Interviewer: The target is Ribonuclease P protein component 1 from Thermoprotei: MRRGSDNIYHHILIGLETEIISSTDPSLENIKGIVVDETARTLKIYSPDDNKIRIVSKIGTVFKFKIPETMEEIIVMGDRLLGRPGQRIKKVIRI

The starting nanobody, numbered sequentially along its chain, is: EVQLVESGGGLVQPGGSLRLSCAASGFIIEFTAVSWVRQAPGKGLEWIGRIRIGDIIDYNPSLKSLVTISRDNSKNTLYLQMNSLRAEDTATYYCAKAGPGSNTSTPSLSNLDYWGQGTTVTVSS

Predicted starting complex, target first:
């Protein structure tokens, strides 16, 4: 299934380029990188330019993702990304 | 500091094979898009291919039958295997890292921000 702006909540985020638009931690704002891992509550983001891996809370963070299949950029509230893709799909559908 | 150092070039007879290496430092090659690019004497740059996170490899269709890209993440090193070499494959071969926001986009030479010094391959008949 191709990732797109209308279904990003249901897909695996690993491999996507991202920018942190807003965060409860101001030091994270405008950080750009690649999602290298995901847990139910966090994204692990690697920034090649400063060679740093950051563990970023989904709650309280607004992300911009670049969708390689469509070349779209989408803005997503991290609160909407809680859970892993399979778990997010099941929880959303069954609630 | 970001560095890329190519090695493995040299003189080879037509029909021969070479494996080039690109030792990367200052960034994690497993997570970063890195390309091979070549420049024949007196010619422009020709993009060969790239590897990125998830072991996704994109090749220049005109070169796909001649080359194989791989990497060893434990050594932070990228490889280019070239087979059945011909005189027209004589070139300087570079590895180059994708710039910010360019790790998943359509491959383009303009998106490469750090380049190695290159290693020279001469195919002589």

Designer: Every structure and effect on binding here is a prediction, presumably a reasonable guess, but not a measurement.

Interviewer: Is the binder's F31S variant predicted to bind worse than the start?

Designer: Yes, far worse. Phe31 in CDR1 rests against the target's Val36 and Tyr46, and with serine no reliable pose emerges. A small polar side chain probably cannot cover that hydrophobic patch.

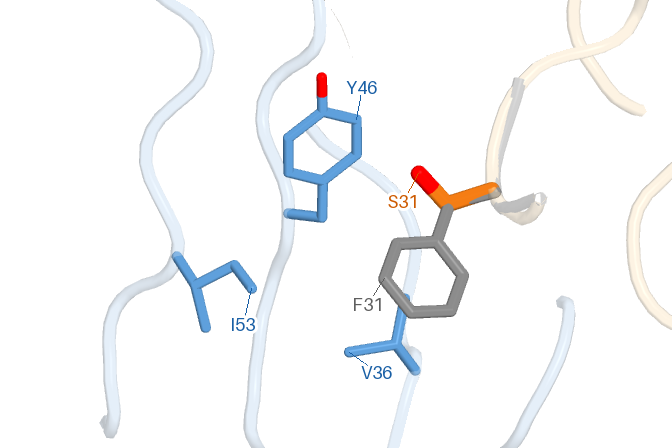
F31S laid onto the earlier pose, with the old side chain gray, the new one orange, and target Val36, Tyr46 and Ile53 blue. Throughout, dashed lines are the polar contacts of just the one model drawn; the text follows the consensus of the predictions, so the two can differ.

Interviewer: True or false: N103K is expected to bind less tightly than the start.

Designer: True, much less tightly. Asn103 in CDR3 hydrogen-bonds to target Glu17 through both backbone and side chain, and touches target Ile34. Lysine offers a complementary charge, yet its complex is uncertain, so fit may matter more than charge here.

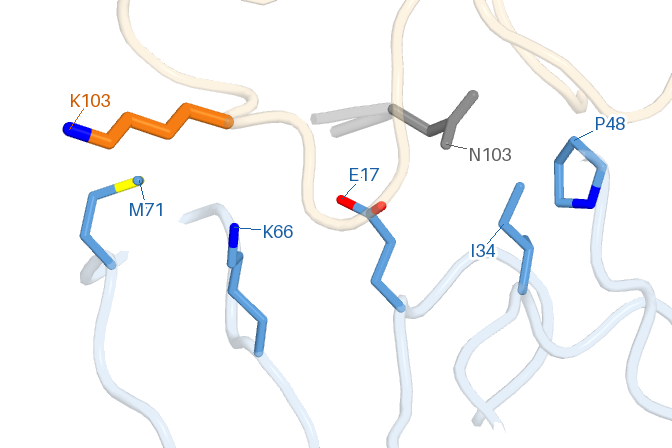
N103K laid onto the earlier pose, with target Glu17, Ile34 and Lys66.

Interviewer: Is S102H a neutral mutation for predicted binding?

Designer: Yes, so the start stays. Either residue bonds to target Glu17 through its backbone, which may explain the tolerance. The binder's Thr104 loses its packing against Glu17 at no apparent cost.

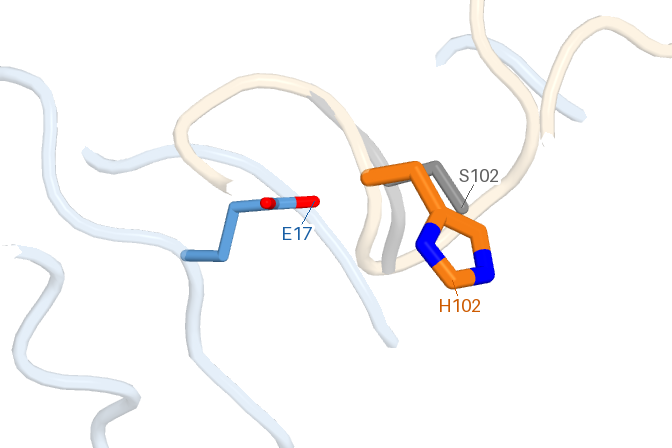
S102H beside target Glu17.

Interviewer: Would you label G101Q a gain, a loss or neutral?

Designer: A predicted loss. The backbone of Gly101 in CDR3 hydrogen-bonds to target Glu17 and Lys66, while the glutamine variant cannot be placed with confidence. The loop may need glycine's small size or flexibility.

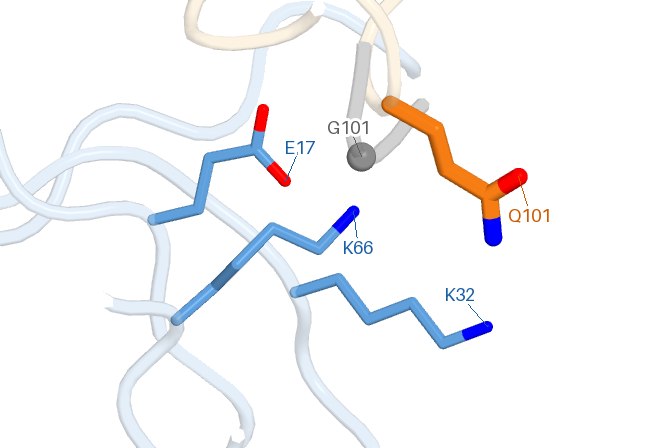
G101Q with target Glu17, Lys32 and Lys66.

Interviewer: Is I53F modelled as a worse binder than the start?

Designer: No, it's better, and becomes the best design so far. In CDR2, isoleucine touches target Ile34 and Val36. Phenylalanine keeps Val36 and trades Ile34 for Ile14 and Gly15, and the binder's Ser105 gains a hydrogen bond to target Lys66. The broad ring plausibly covers this nonpolar surface better.

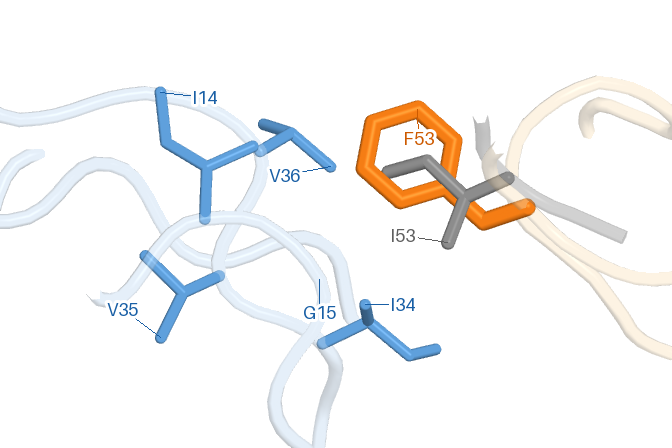
I53F with target Ile14, Gly15, Ile34 and Val36.

Interviewer: True or false: adding G26E to that design weakens predicted binding.

Designer: False; it's roughly equal, and glycine stays. Both residues at this CDR1 position make a backbone hydrogen bond to target Asn51, and the acidic side chain seems to add nothing.

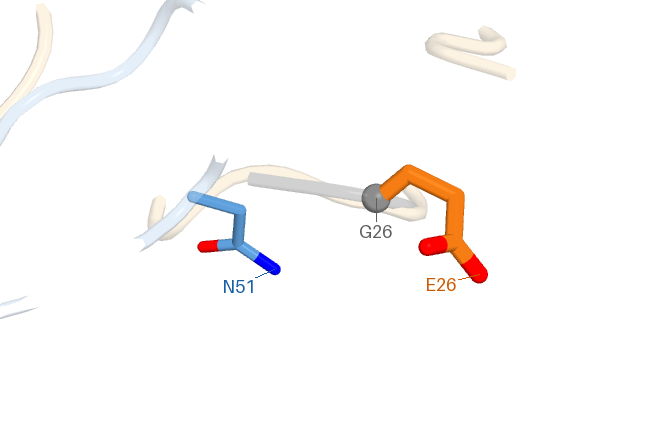
G26E beside target Asn51.

Interviewer: Is F31M neutral as far as binding goes?

Designer: Yes, it's predicted to be, so Phe31 remains. Methionine still lies against target Val36 and Tyr46 and also reaches the target's Ile53, while binder Ser105 loses its bond to target Lys66. Taken with the serine result, this suggests the position needs hydrophobic bulk, though not necessarily a ring.

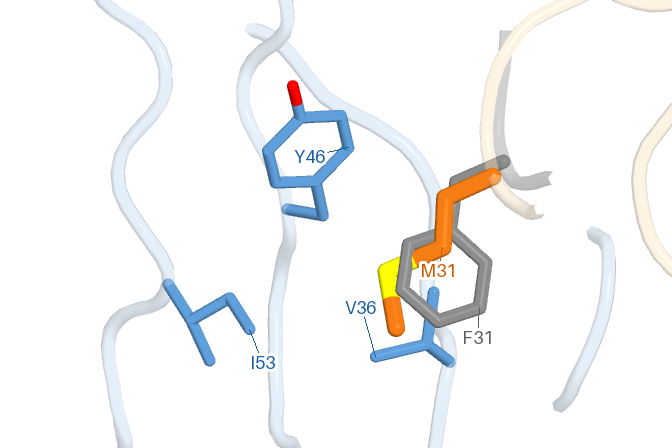
F31M with target Val36, Tyr46 and Ile53.

Interviewer: Gain, loss or neutral for F27L, I28L and F53N together?

Designer: A large predicted loss. Beforehand, binder Phe27 grazes target Tyr46, Pro48 and Asn51, Ile28 holds Tyr46 through packing and a backbone hydrogen bond, and Phe53 covers its nonpolar patch. Afterwards there is no dependable pose. Putting polar asparagine on that patch may hurt, but no mutation can be singled out.

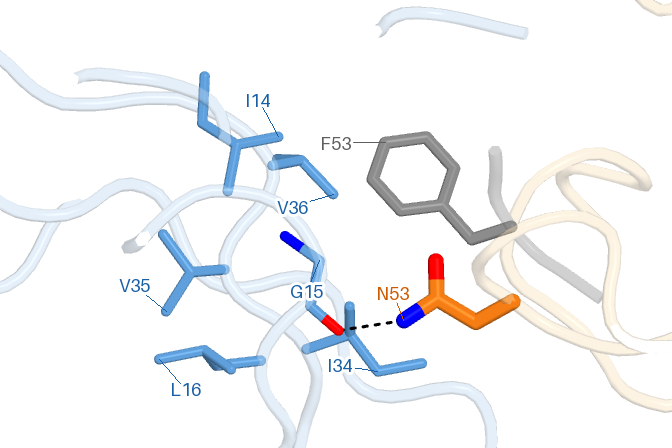
F53N with target Ile14, Gly15 and Val36.

Interviewer: Is the variant with F27T, F53I and T106Y worse than the best design so far?

Designer: Yes, predicted binding is far worse. It removes the binder's Phe53 ring and alters two light contacts, Phe27 near target Tyr46 and Thr106 in CDR3 near target Met71. The resulting complex is too uncertain to interpret. The start docks with isoleucine at 53, so that reversion is probably not the whole explanation.

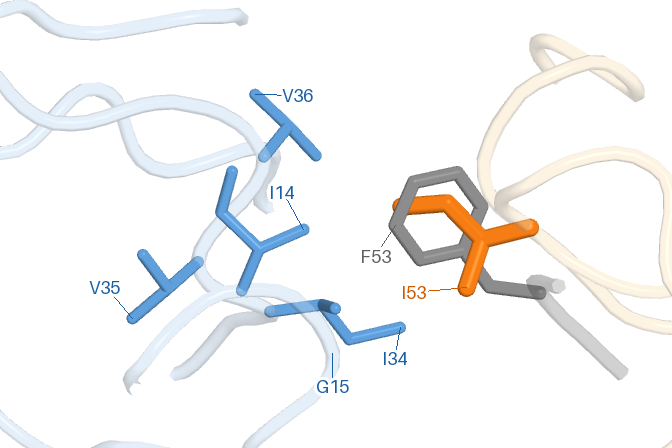
F53I with target Ile14, Gly15, Ile34 and Val36.

Interviewer: True or false: combining F31M, P100E and G101E lowers the expected affinity.

Designer: True, by a lot. Binder Pro100 in CDR3 lies against target Asp49, and Gly101 bonds to target Glu17 and Lys66; the variant finds no convincing pose. Since F31M alone is tolerated, suspicion falls on the glutamates, which could repel those acidic residues or distort the loop.

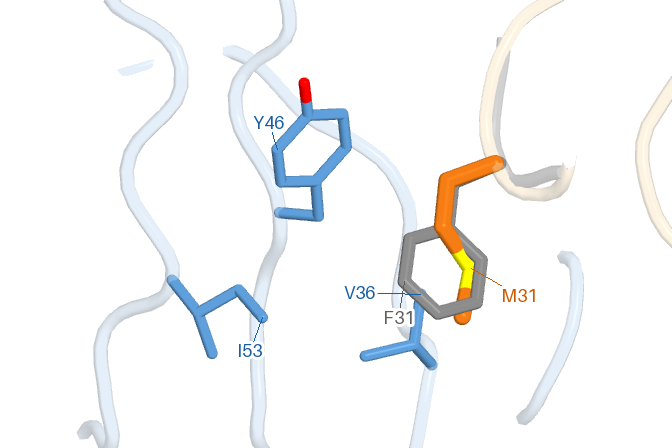
F31M laid onto the earlier pose, with target Val36, Tyr46 and Ile53.

Interviewer: Are I28V, P100N and D113A neutral as a set?

Designer: Yes, neutral in the prediction, and none is kept. Binder Val28 preserves the contacts with target Tyr46. Asn100 still touches target Asp49, adds Lys32 and Pro48, and hydrogen-bonds to Asp49 and the Lys32 backbone. Ala113 in CDR3 removes a negative charge near Asp49. However, binder Lys97 loses its salt bridge to Asp49, and Gly26 and Ser105 lose their hydrogen bonds to the target, so the effects may cancel.

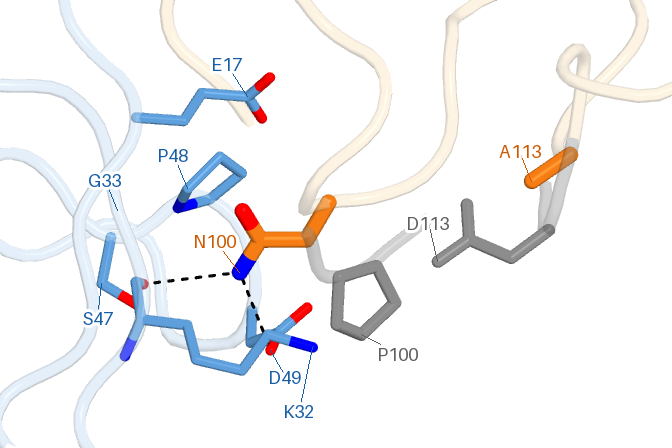
P100N and D113A with target Lys32, Pro48 and Asp49.

Interviewer: How do you label G101A: gain, loss or neutral?

Designer: A loss in computed binding. Alanine only brushes target Glu17 and Lys66, without glycine's backbone hydrogen bonds, and binder Asn103 loses its side-chain bond to Glu17. Even a methyl group appears to disturb this loop.

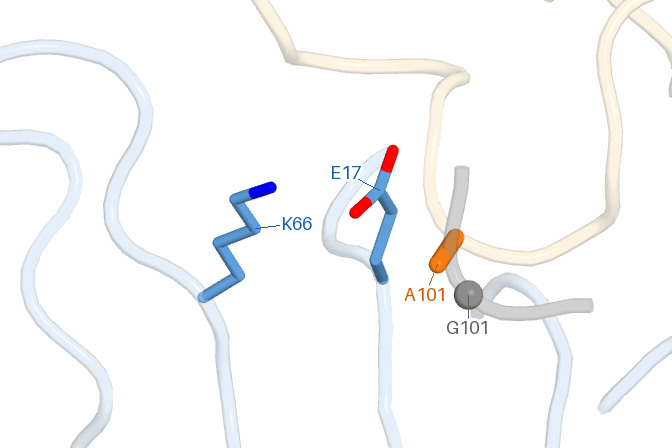
G101A with target Glu17 and Lys66.

Interviewer: Is G26N predicted to bind worse than the best design so far?

Designer: No, better, and it is carried forward alongside I53F. Glycine's backbone hydrogen bond to target Asn51 gives way to glancing contacts with target Pro48 and Asn51. Those contacts don't explain the improvement.

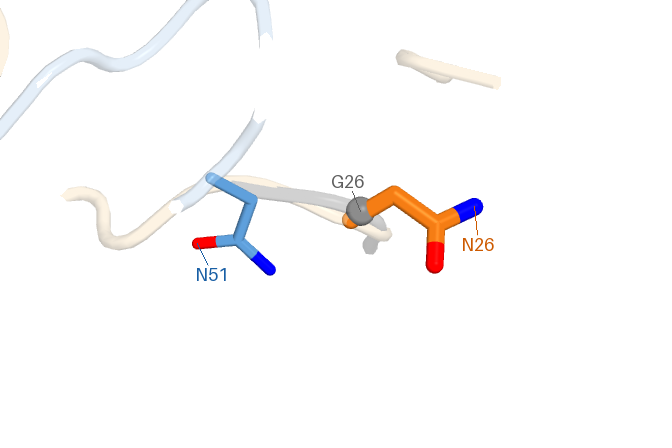
G26N beside target Asn51.

Interviewer: True or false: on this updated design, G101A binds less tightly.

Designer: True, far less tightly in the prediction. Alanine now sits against target Glu17 and Gly33, but the backbone bonds to Glu17 and Lys66 vanish again, as does binder Asn103's side-chain bond to Glu17. Packing seems a poor substitute for that network.

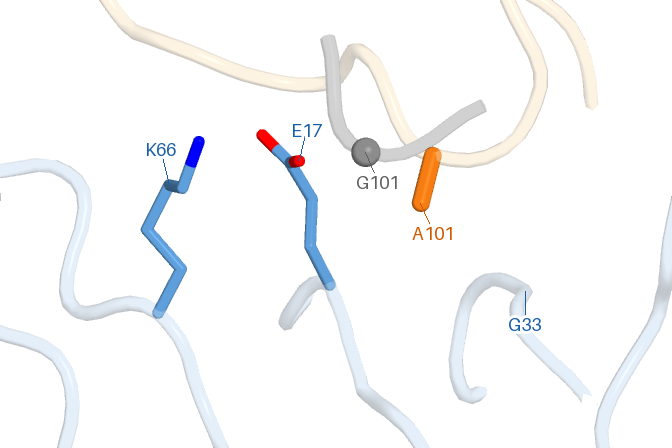
G101A with target Glu17, Gly33 and Lys66.

Interviewer: Is the combination of T32V, P100H and S105G neutral?

Designer: No, it's predicted to be beneficial, and all three are kept. In CDR1, Val32 retains threonine's contact with target Pro48 and adds Tyr46, plausibly suiting that nonpolar surface. His100 leans on target Glu17, Lys32 and Gly33, where proline meets Asp49. Gly105 skims target Pro68 instead of Lys66 and Met71. Target Asp49 loses both its salt bridge with binder Lys97 and its unfavorable closeness to binder Asp113. The credit belongs to the set.

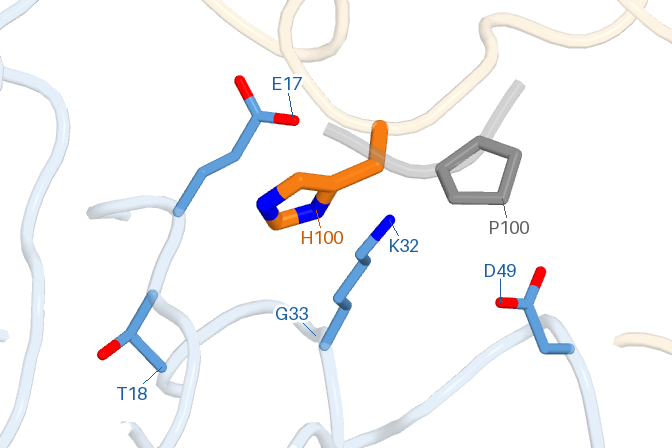
P100H with target Glu17, Lys32, Gly33 and Asp49.

Interviewer: Is N103L a gain, a loss or neutral?

Designer: A modelled loss, so Asn103 stays. Leucine keeps the backbone bond and packing with target Glu17 but loses the side-chain hydrogen bond and the contact with target Ile34. Binder Phe53 picks up Ile34, while Val32 loses target Tyr46. Together with the lysine result, this points to a need for a compact, uncharged hydrogen-bond donor.

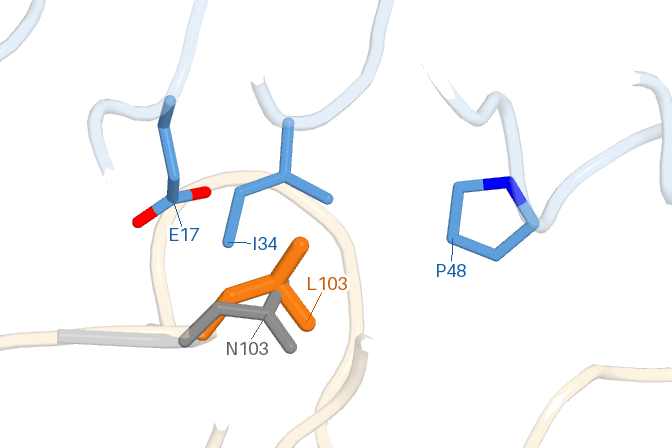
N103L with target Glu17, Ile34 and Pro48.

Interviewer: Which design is best overall?

Designer: The one carrying G26N, T32V, I53F, P100H and S105G. Its interface is confidently modelled, and it is predicted to bind far better than the start: EVQLVESGGGLVQPGGSLRLSCAASNFIIEFVAVSWVRQAPGKGLEWIGRIRFGDIIDYNPSLKSLVTISRDNSKNTLYLQMNSLRAEDTATYYCAKAGHGSNTGTPSLSNLDYWGQGTTVTVSS

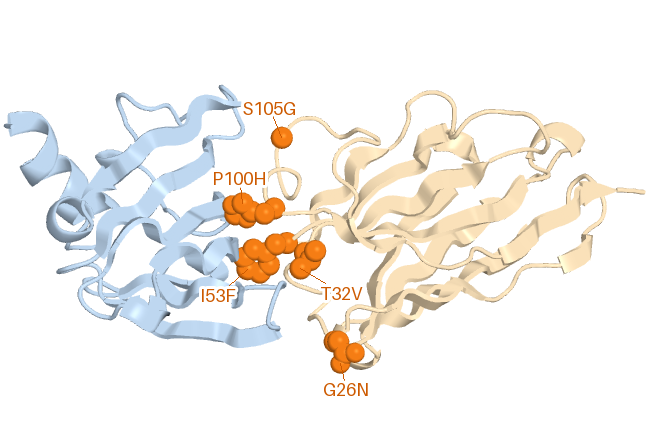
The whole final complex, with the target pale blue, the binder pale orange and side chains that differ from the start as orange spheres.

Interviewer: What does this target want from a binder?

Designer: The predictions favor hydrophobic cover next to a precise hydrogen-bond network. Binder positions 28, 31 and 32 cover target Val36, Tyr46 and Pro48 with nonpolar side chains, and either phenylalanine or methionine serves at 31. At binder position 53, phenylalanine is preferred to isoleucine and reaches target Ile14 and Gly15.

In CDR3, Gly101, Asn103 and Thr104 all hydrogen-bond to target Glu17, with Gly101 also holding target Lys66. The binder's Asn26 is favored for unclear reasons, and Val32, His100 and Gly105 are supported only as a group. The predictions argue against a small polar residue at 31, replacing glycine at 101, and lysine or leucine at 103.